# A minibinder along an exposed strand edge

The starting design was a 79-residue minibinder set against a gamma-butyrobetaine hydroxylase-like N-terminal domain-containing protein from Chloroflexota. All structures and binding effects here are computed predictions, not measurements.

Target sequence: MMNNYLVPVSFLLDEEKRQLILTWSDEHESLHNWETLRWACPCAWCAGEGGQPGMLQSRQSLTSEETTLDNLQPVGRYGLTPIWEDGHKTGIYTFEKLRAMCECDECKKNASQAERYPKR

Starting binder: DMEFVRIVEEDFREVSKEFGVNDIILDYIKEEDNYFFIFRYRNKKGLKKIQILLLPERMKKNPKLRRRRIREAIERLLQ

Predicted structure:
Amino acid sequence: MMNNYLVPVSFLLDEEKRQLILTWSDEHESLHNWETLRWACPCAWCAGEGGQPGMLQSRQSLTSEETTLDNLQPVGRYGLTPIWEDGHKTGIYTFEKLRAMCECDECKKNASQAERYPKR
Amino acid sequence: DMEFVRIVEEDFREVSKEFGVNDIILDYIKEEDNYFFIFRYRNKKGLKKIQILLLPERMKKNPKLRRRRIREAIERLLQ
Repeated sequence: MMNNYLVPVSFLLDEEKRQLILTWSDEHESLHNWETLRWACPCAWCAGEGGQPGMLQSRQSLTSEETTLDNLQPVGRYGLTPIWEDGHKTGIYTFEKLRAMCECDECKKNASQAERYPKR
Repeated sequence: DMEFVRIVEEDFREVSKEFGVNDIILDYIKEEDNYFFIFRYRNKKGLKKIQILLLPERMKKNPKLRRRRIREAIERLLQ
């Protein structure tokens, strides 16, 4: 009855294209290239925290192992953890973060209107 | 809910016959009250996986929607 936030209803992992496609409860599809997703890992090791630079901030490139997405695991009712081929699995991507990361034109329009959505 | 899993598995078999395929592997994960059904398909181009969320209360009451979600998942795997 009280379902007021967008949640993913499907996750497509495409090894050929190295893409993750999320379909959301509002039927929107967001596209996430695996490498882009890894660069955006929010964990303290990758992104830094508390004034410490993250491990990825000085990198010029990532390996195939670091950017091969093996699986996704739900975390509570608010996010997903990618499980990468290099064994990395500490990044918890909130649904809000994942929805905001889509680079399609429609999601870019929604991002510029984001004050309407988050205020809900 | 083992009954819901069996219902989805039966729909999956019926829909798979519509596409003439028998090499899609179905599995599932339950996290709290969420059922994620995992469809895996490997061909010469590589592996595709789709995980879809099916909520038992809604999907038991709406078999056309349930079968549509399964059909869409299989279609995307075969593309």

The binder's third strand ran alongside a target strand, with binder L47, K49, Q51 and L53 making backbone hydrogen bonds to target E15, L13, F11 and V9, respectively. Binder I50, I52 and F36 rested on target L12, S10 and P74. Around them, binder E32, R42, K48 and R76 formed salt bridges with target R77, E15, D14 and E29.

Each candidate was made by mutating the incumbent, the best binder so far, and its mutations were carried forward only if it took over that role.

## 1. I to R at position 52

Binder I52 lay against target S10. With arginine there, the modelled complex seemed more loosely bound. No reliable pose emerged, but a long, charged side chain may fit poorly into the paired strand.

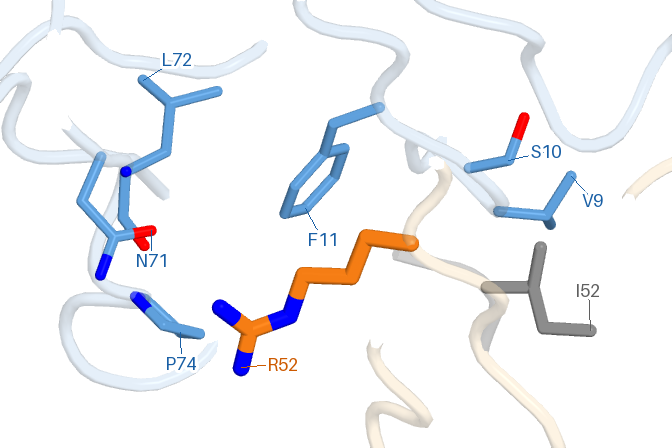
I to R at position 52, overlaid on the incumbent's pose near target S10, with the old side chain gray, the new one orange and target residues blue. Each close-up shows one of several predicted models, with close polar atoms joined by dashes; only those that persist from model to model count as bonds in the text.

## 2. D to Y at position 33, L to E at position 53

Binder D33 had no steady partner, while L53 paired with the backbone of target V9. The predicted effect on binding was detrimental. The binder could not be placed confidently; a charge beside nonpolar V9 is one suspect, though neither mutation was isolated.

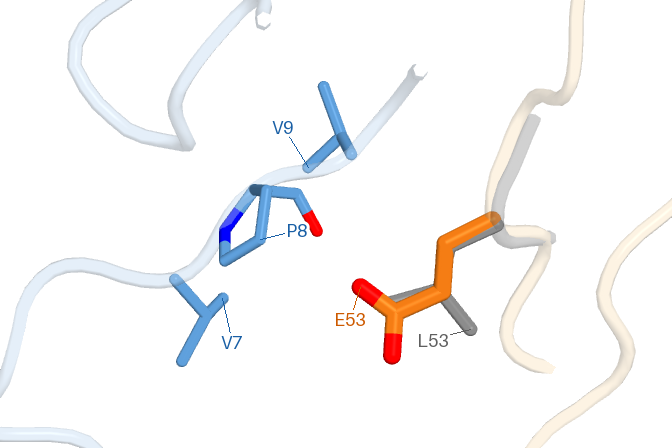
L to E at position 53, overlaid on the incumbent's pose near target P8 and V9.

## 3. K to H at position 48, R to F at position 76

Binder K48 and R76 formed salt bridges with target D14 and E29. Following these mutations, predicted binding was reduced. The pose was uncertain, but removing positive charges opposite target acids plausibly explains the loss.

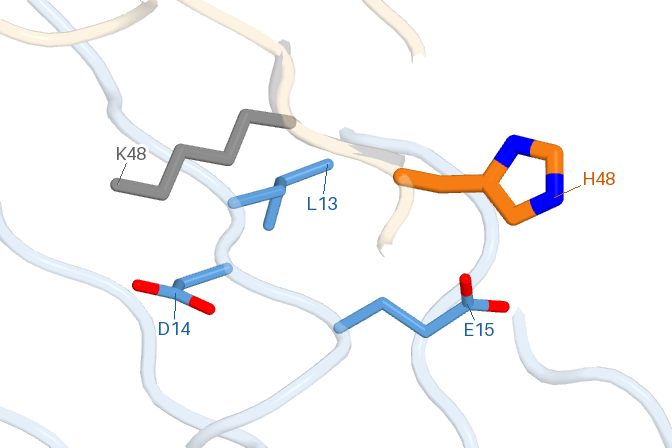
K to H at position 48, overlaid on the incumbent's pose near target D14.

## 4. E to L at position 32, K to Y at position 49

Binder E32 bridged to target R77, while K49 paired with and leaned on target L13 and hydrogen-bonded to the backbone of D70. Computed binding under this pair was impaired. With no dependable pose, the lost bridge and the added ring both remained possible causes.

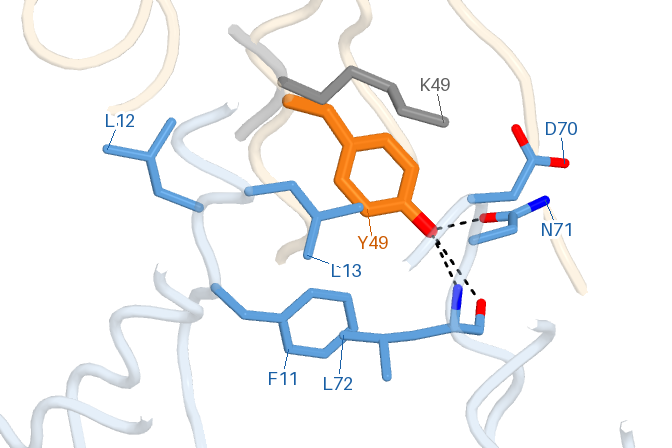
K to Y at position 49, with target L13, D70 and L72.

## 5. L to M at position 47

Binder L47 held target E15 through backbone hydrogen bonds. With methionine, the modelled complex seemed about as tightly bound, and the starting design stayed the incumbent. M47 kept part of that bonding, which suggested that a similar nonpolar side chain could serve here.

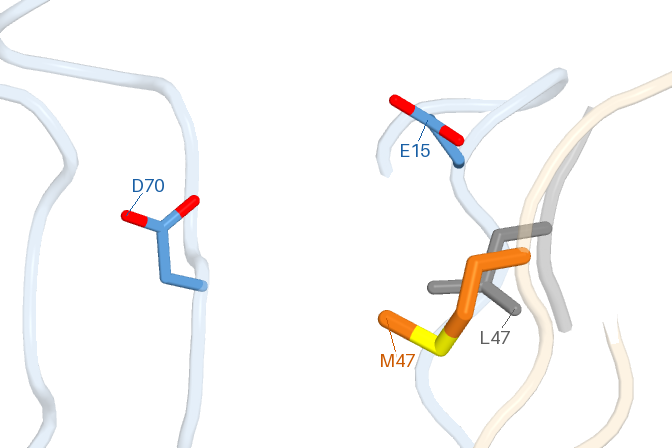
L to M at position 47, with target E15 and D70.

## 6. K to M at position 49

Binder K49 lay across target L13 and reached the backbone of D70. The predicted effect of methionine was strongly favorable, and this candidate became the incumbent.

M49 kept the strand pairing, gave up the D70 bond and nestled against both target L13 and L72. Nearby, binder E31 gained packing and a hydrogen bond at target G76, and binder Q51 bonded to the backbone of target L72. Methionine offers much of lysine's reach without a charge that needs water, which probably suited this leucine patch.

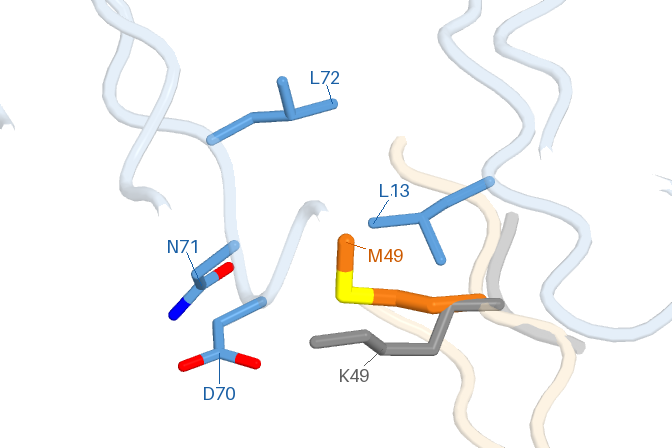
K to M at position 49, with target L13, D70 and L72.

## 7. N to Y at position 34, L to Y at position 47

Binder N34 grazed target R77, and L47 both bonded to and rested on target E15. Following the mutations, predicted binding was sharply reduced. No trustworthy pose was available to show which tyrosine was responsible, or why.

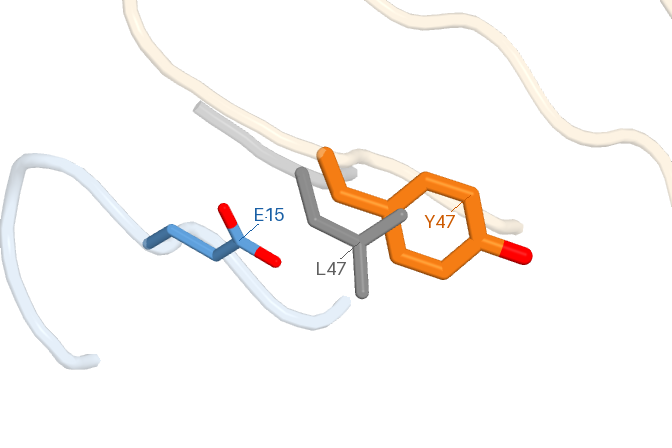
L to Y at position 47, with target E15.

## 8. E to R at position 31

Binder E31 lay along target P74, V75 and G76, hydrogen-bonding to the glycine's backbone. Modelled binding under the charge reversal was badly impaired. R31 kept only P74, and although binder M49 gained target F11, other contacts went, including a bridge from binder D33 to target R77. Repulsion from that arginine may have contributed.

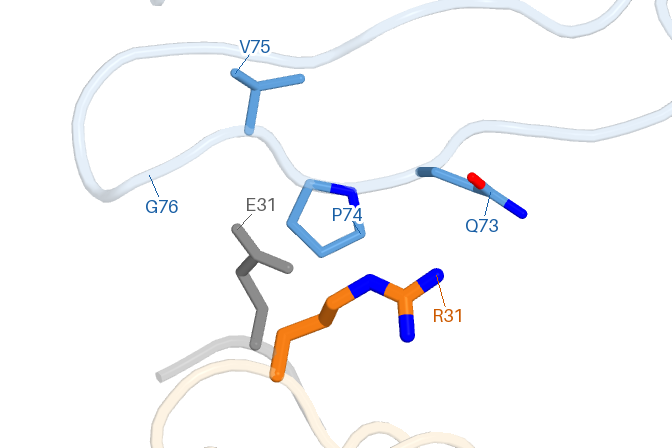
E to R at position 31, with target P74, V75 and G76.

## 9. R to Q at position 42

Binder R42, on the second strand, formed a salt bridge with target E15. With glutamine, the predicted complex seemed far more loosely bound. No clear pose remained. Since glutamine is shorter and neutral, and nothing else was mutated, the bridge probably mattered a good deal.

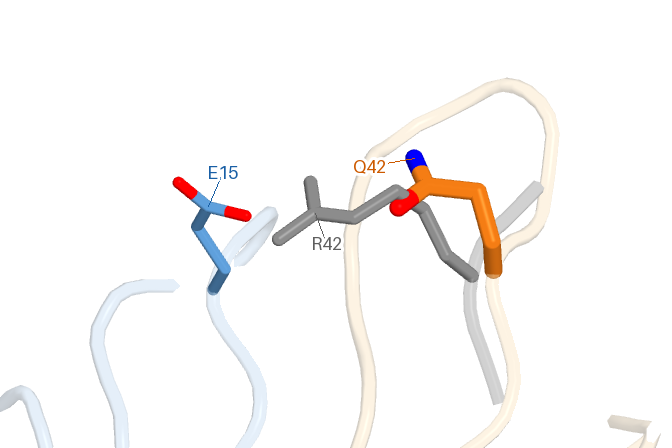
R to Q at position 42, overlaid on the incumbent's pose near target E15.

## 10. E to D at position 32, M to F at position 49

Binder E32 bridged to target R77, and M49 sat on target L13 and L72. The computed effect was strongly detrimental. F49 kept methionine's partners, but neither binder D32 nor D33 bridged to target R77. The shorter acid may have unsettled the loop, or the rigid ring may have fitted less well.

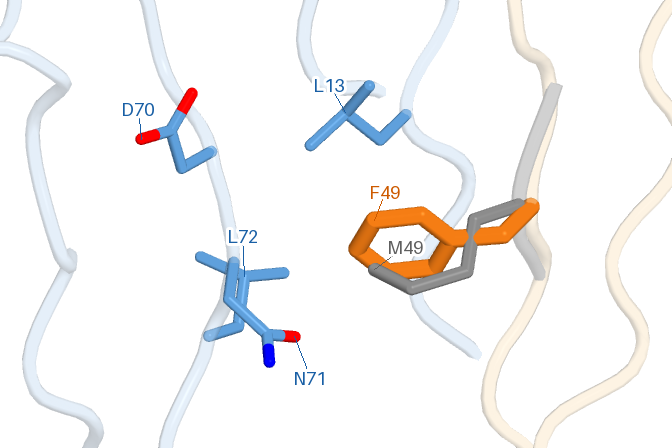
M to F at position 49, with target L13 and L72.

## 11. Q to L at position 51, I to E at position 52

Binder Q51 paired with and lay against target F11 while bonding to the backbone of L72; binder I52 touched target S10. Following both mutations, predicted binding fell steeply. The pose was unresolved. Losing glutamine's hydrogen bond could have hurt, as could placing a charge at 52 again.

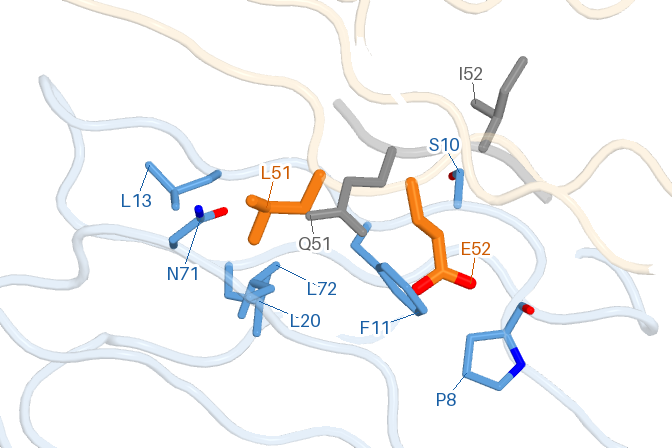
Q to L at position 51 and I to E at position 52, overlaid on the incumbent's pose near target S10, F11 and L72.

## 12. E to V at position 31

Binder E31 covered target P74 through G76 and bonded to the G76 backbone. Predicted binding with valine was essentially preserved, and the incumbent stayed. V31 touched only G76. Glutamate's other contacts thus looked dispensable, so arginine's earlier penalty probably came from its charge or length.

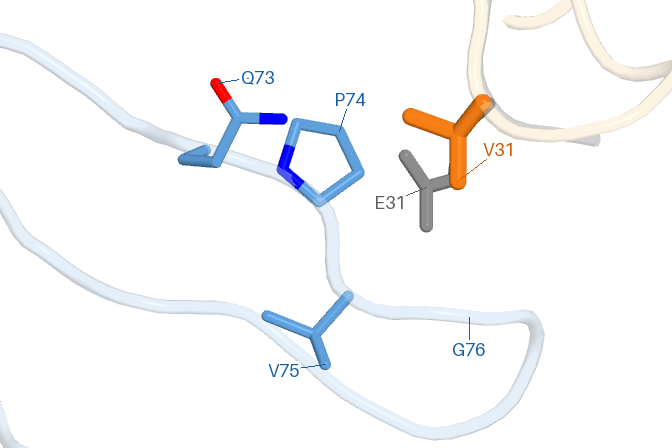
E to V at position 31, with target P74, V75 and G76.

## 13. R to Y at position 40

Binder R40 only brushed target N71. With tyrosine, the modelled complex seemed more loosely bound. Y40 brushed the same residue, and binder M49 even gained contact with it, so the contacts did not explain the decline.

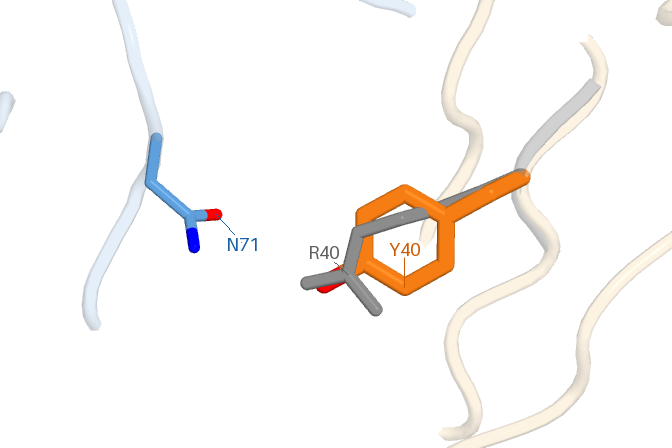
R to Y at position 40, with target N71.

## 14. L to F at position 47, Q to Y at position 51

Binder L47 engaged target E15, while Q51 lay on target F11 and bonded to the backbone of L72. The predicted effect was favorable, and both mutations joined M49 in a new incumbent.

F47 kept leucine's contacts. Y51 retained glutamine's and added packing against target L13 and L72 and a hydrogen bond to N71. Meanwhile, binder M49 lost target L72, and binder I52 eased away from target S10. A ring with a polar tip plausibly suits this nonpolar patch and its polar rim, although the gain belongs to the pair.

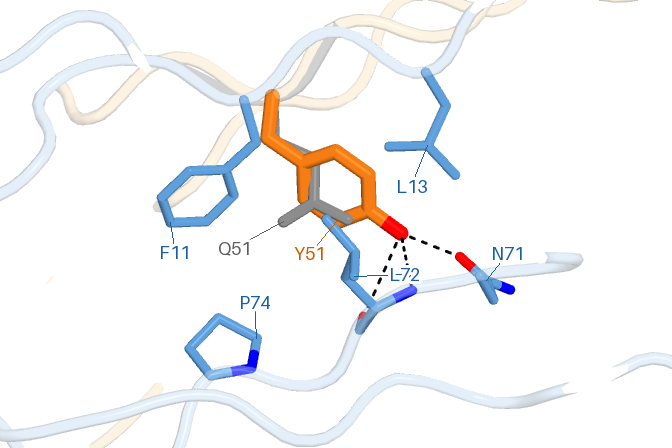
Q to Y at position 51, with target F11, L13, N71 and L72.

## 15. E to S at position 32, L to I at position 53

Binder E32 touched target G76 and bridged to R77; binder L53 paired with and rested on target V9. Following the mutations, computed binding was about unaltered, leaving the incumbent in place. Both new residues only skimmed the target. The binder shifted, losing contacts at its E31 but gaining others at target L13 and E16, which may have compensated.

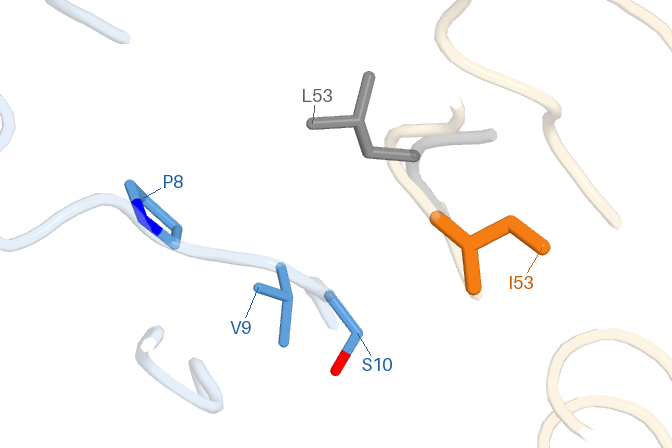
L to I at position 53, with target P8, V9 and S10.

## 16. K to P at position 45, I to T at position 50

Binder K45 touched target E16, and I50 covered target S10 and L12. Predicted binding under these mutations was severely impaired. P45 had no steady contact, T50 kept only S10, and the shifted binder lost its E32 bridge to target R77. A stiffened loop, reduced nonpolar cover or both could be responsible.

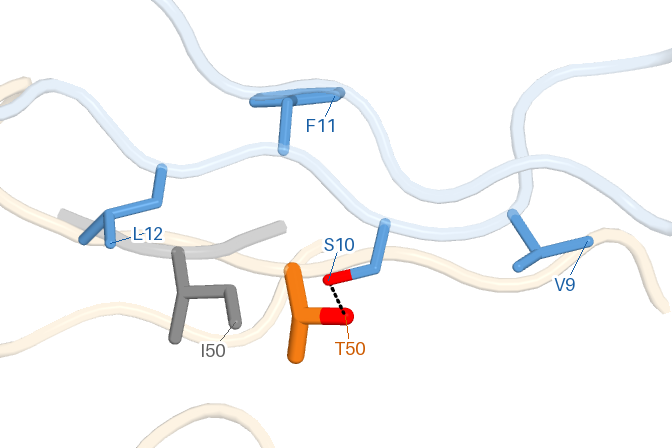
I to T at position 50, with target S10 and L12.

## 17. F to H at position 47, R to W at position 76

Binder F47 held target E15, while R76 bonded to target T23 and bridged to E29. With both replaced, the modelled complex seemed much more loosely bound. H47 moved to target E16, W76 lay on target L12 and D14, and binder K48 took over the E15 pairing. The strand had apparently slipped, though either mutation could have caused that.

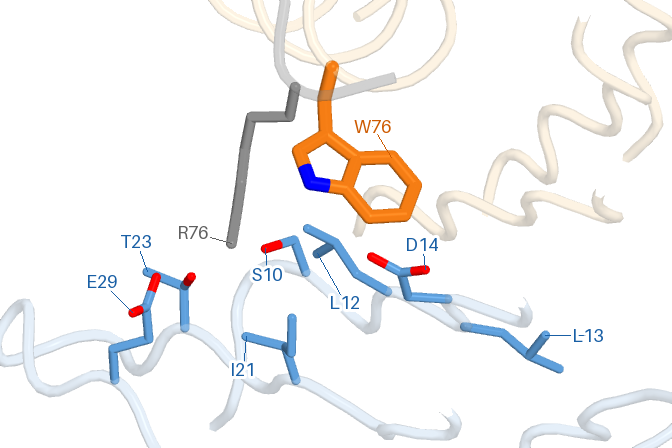
R to W at position 76, with target L12, D14, T23 and E29.

## 18. Y to N at position 51

Binder Y51 spanned target F11, L13 and L72 and hydrogen-bonded to N71. The predicted effect of asparagine was strongly detrimental. No convincing pose was found, but the small polar side chain presumably left the patch uncovered. This lone mutation supported an important role for Y51.

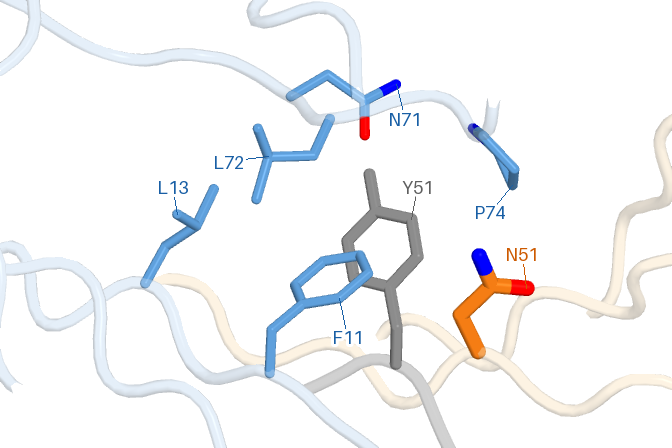
Y to N at position 51, with target F11, L13, N71 and L72.

## 19. F to I at position 47, I to L at position 52

Binder F47 paired with target E15, and I52 just grazed target V9 and S10. Following these mutations, predicted binding was greatly reduced. I47 paired with target L13 instead, and L52 had no steady contact. Side-chain shape may help set the strand's register even among nonpolar residues, though the two mutations were not separated.

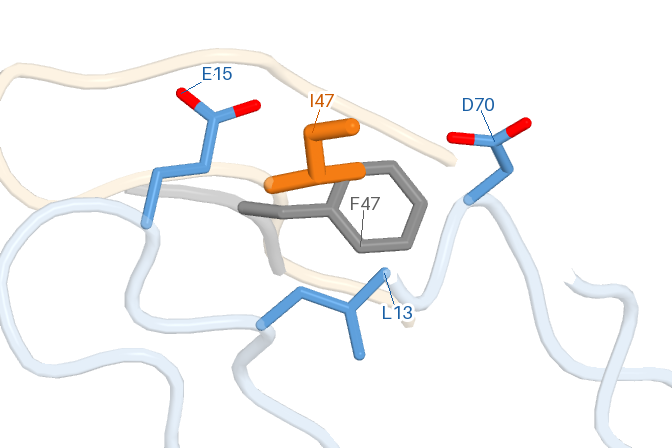
F to I at position 47, with the incumbent overlaid on the new pose near target L13, E15 and D70.

## What the predictions favor for this target

The best design was candidate 14, predicted to bind far better than the start, with a confidently modelled interface. It carried L to F at position 47, K to M at position 49 and Q to Y at position 51.

Final binder: DMEFVRIVEEDFREVSKEFGVNDIILDYIKEEDNYFFIFRYRNKKGFKMIYILLLPERMKKNPKLRRRRIREAIERLLQ

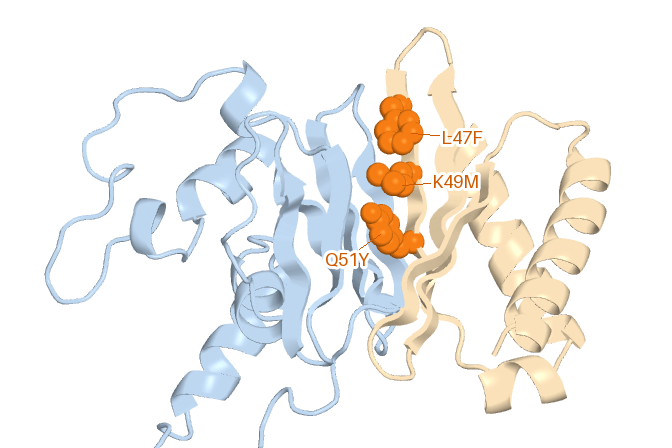
The final complex, with the target pale blue, the binder pale orange and side chains that differ from the start as orange spheres.

The predictions favored a binder strand paired with target V9 through E15, presenting uncharged side chains to the patch formed by target F11, L13 and L72. Flexible methionine at binder position 49 was the clearest gain, and tyrosine at 51 supplied both a ring and hydrogen bonding. Position 47 accepted leucine, methionine or phenylalanine, while isoleucines remained the preferred choice at 50 and 52.

Around that strand, the models favored positive binder residues facing target acids: most clearly R42 opposite E15, and, on evidence from paired mutations, K48 opposite D14 and R76 opposite E29. Binder R40 was also worth keeping, for unclear reasons. Near target G76 and R77, acidic binder residues fitted, though valine at 31 was tolerated, as was serine at 32 alongside isoleucine at 53.

The predictions argued directly against arginine at binder position 31, glutamine at 42 and asparagine at 51. More tentatively, because these came with other mutations, they disfavored aromatic rings at 49 and glutamate at 53. Charge at 52 fared poorly with either sign, and so did candidates that moved the strand out of register.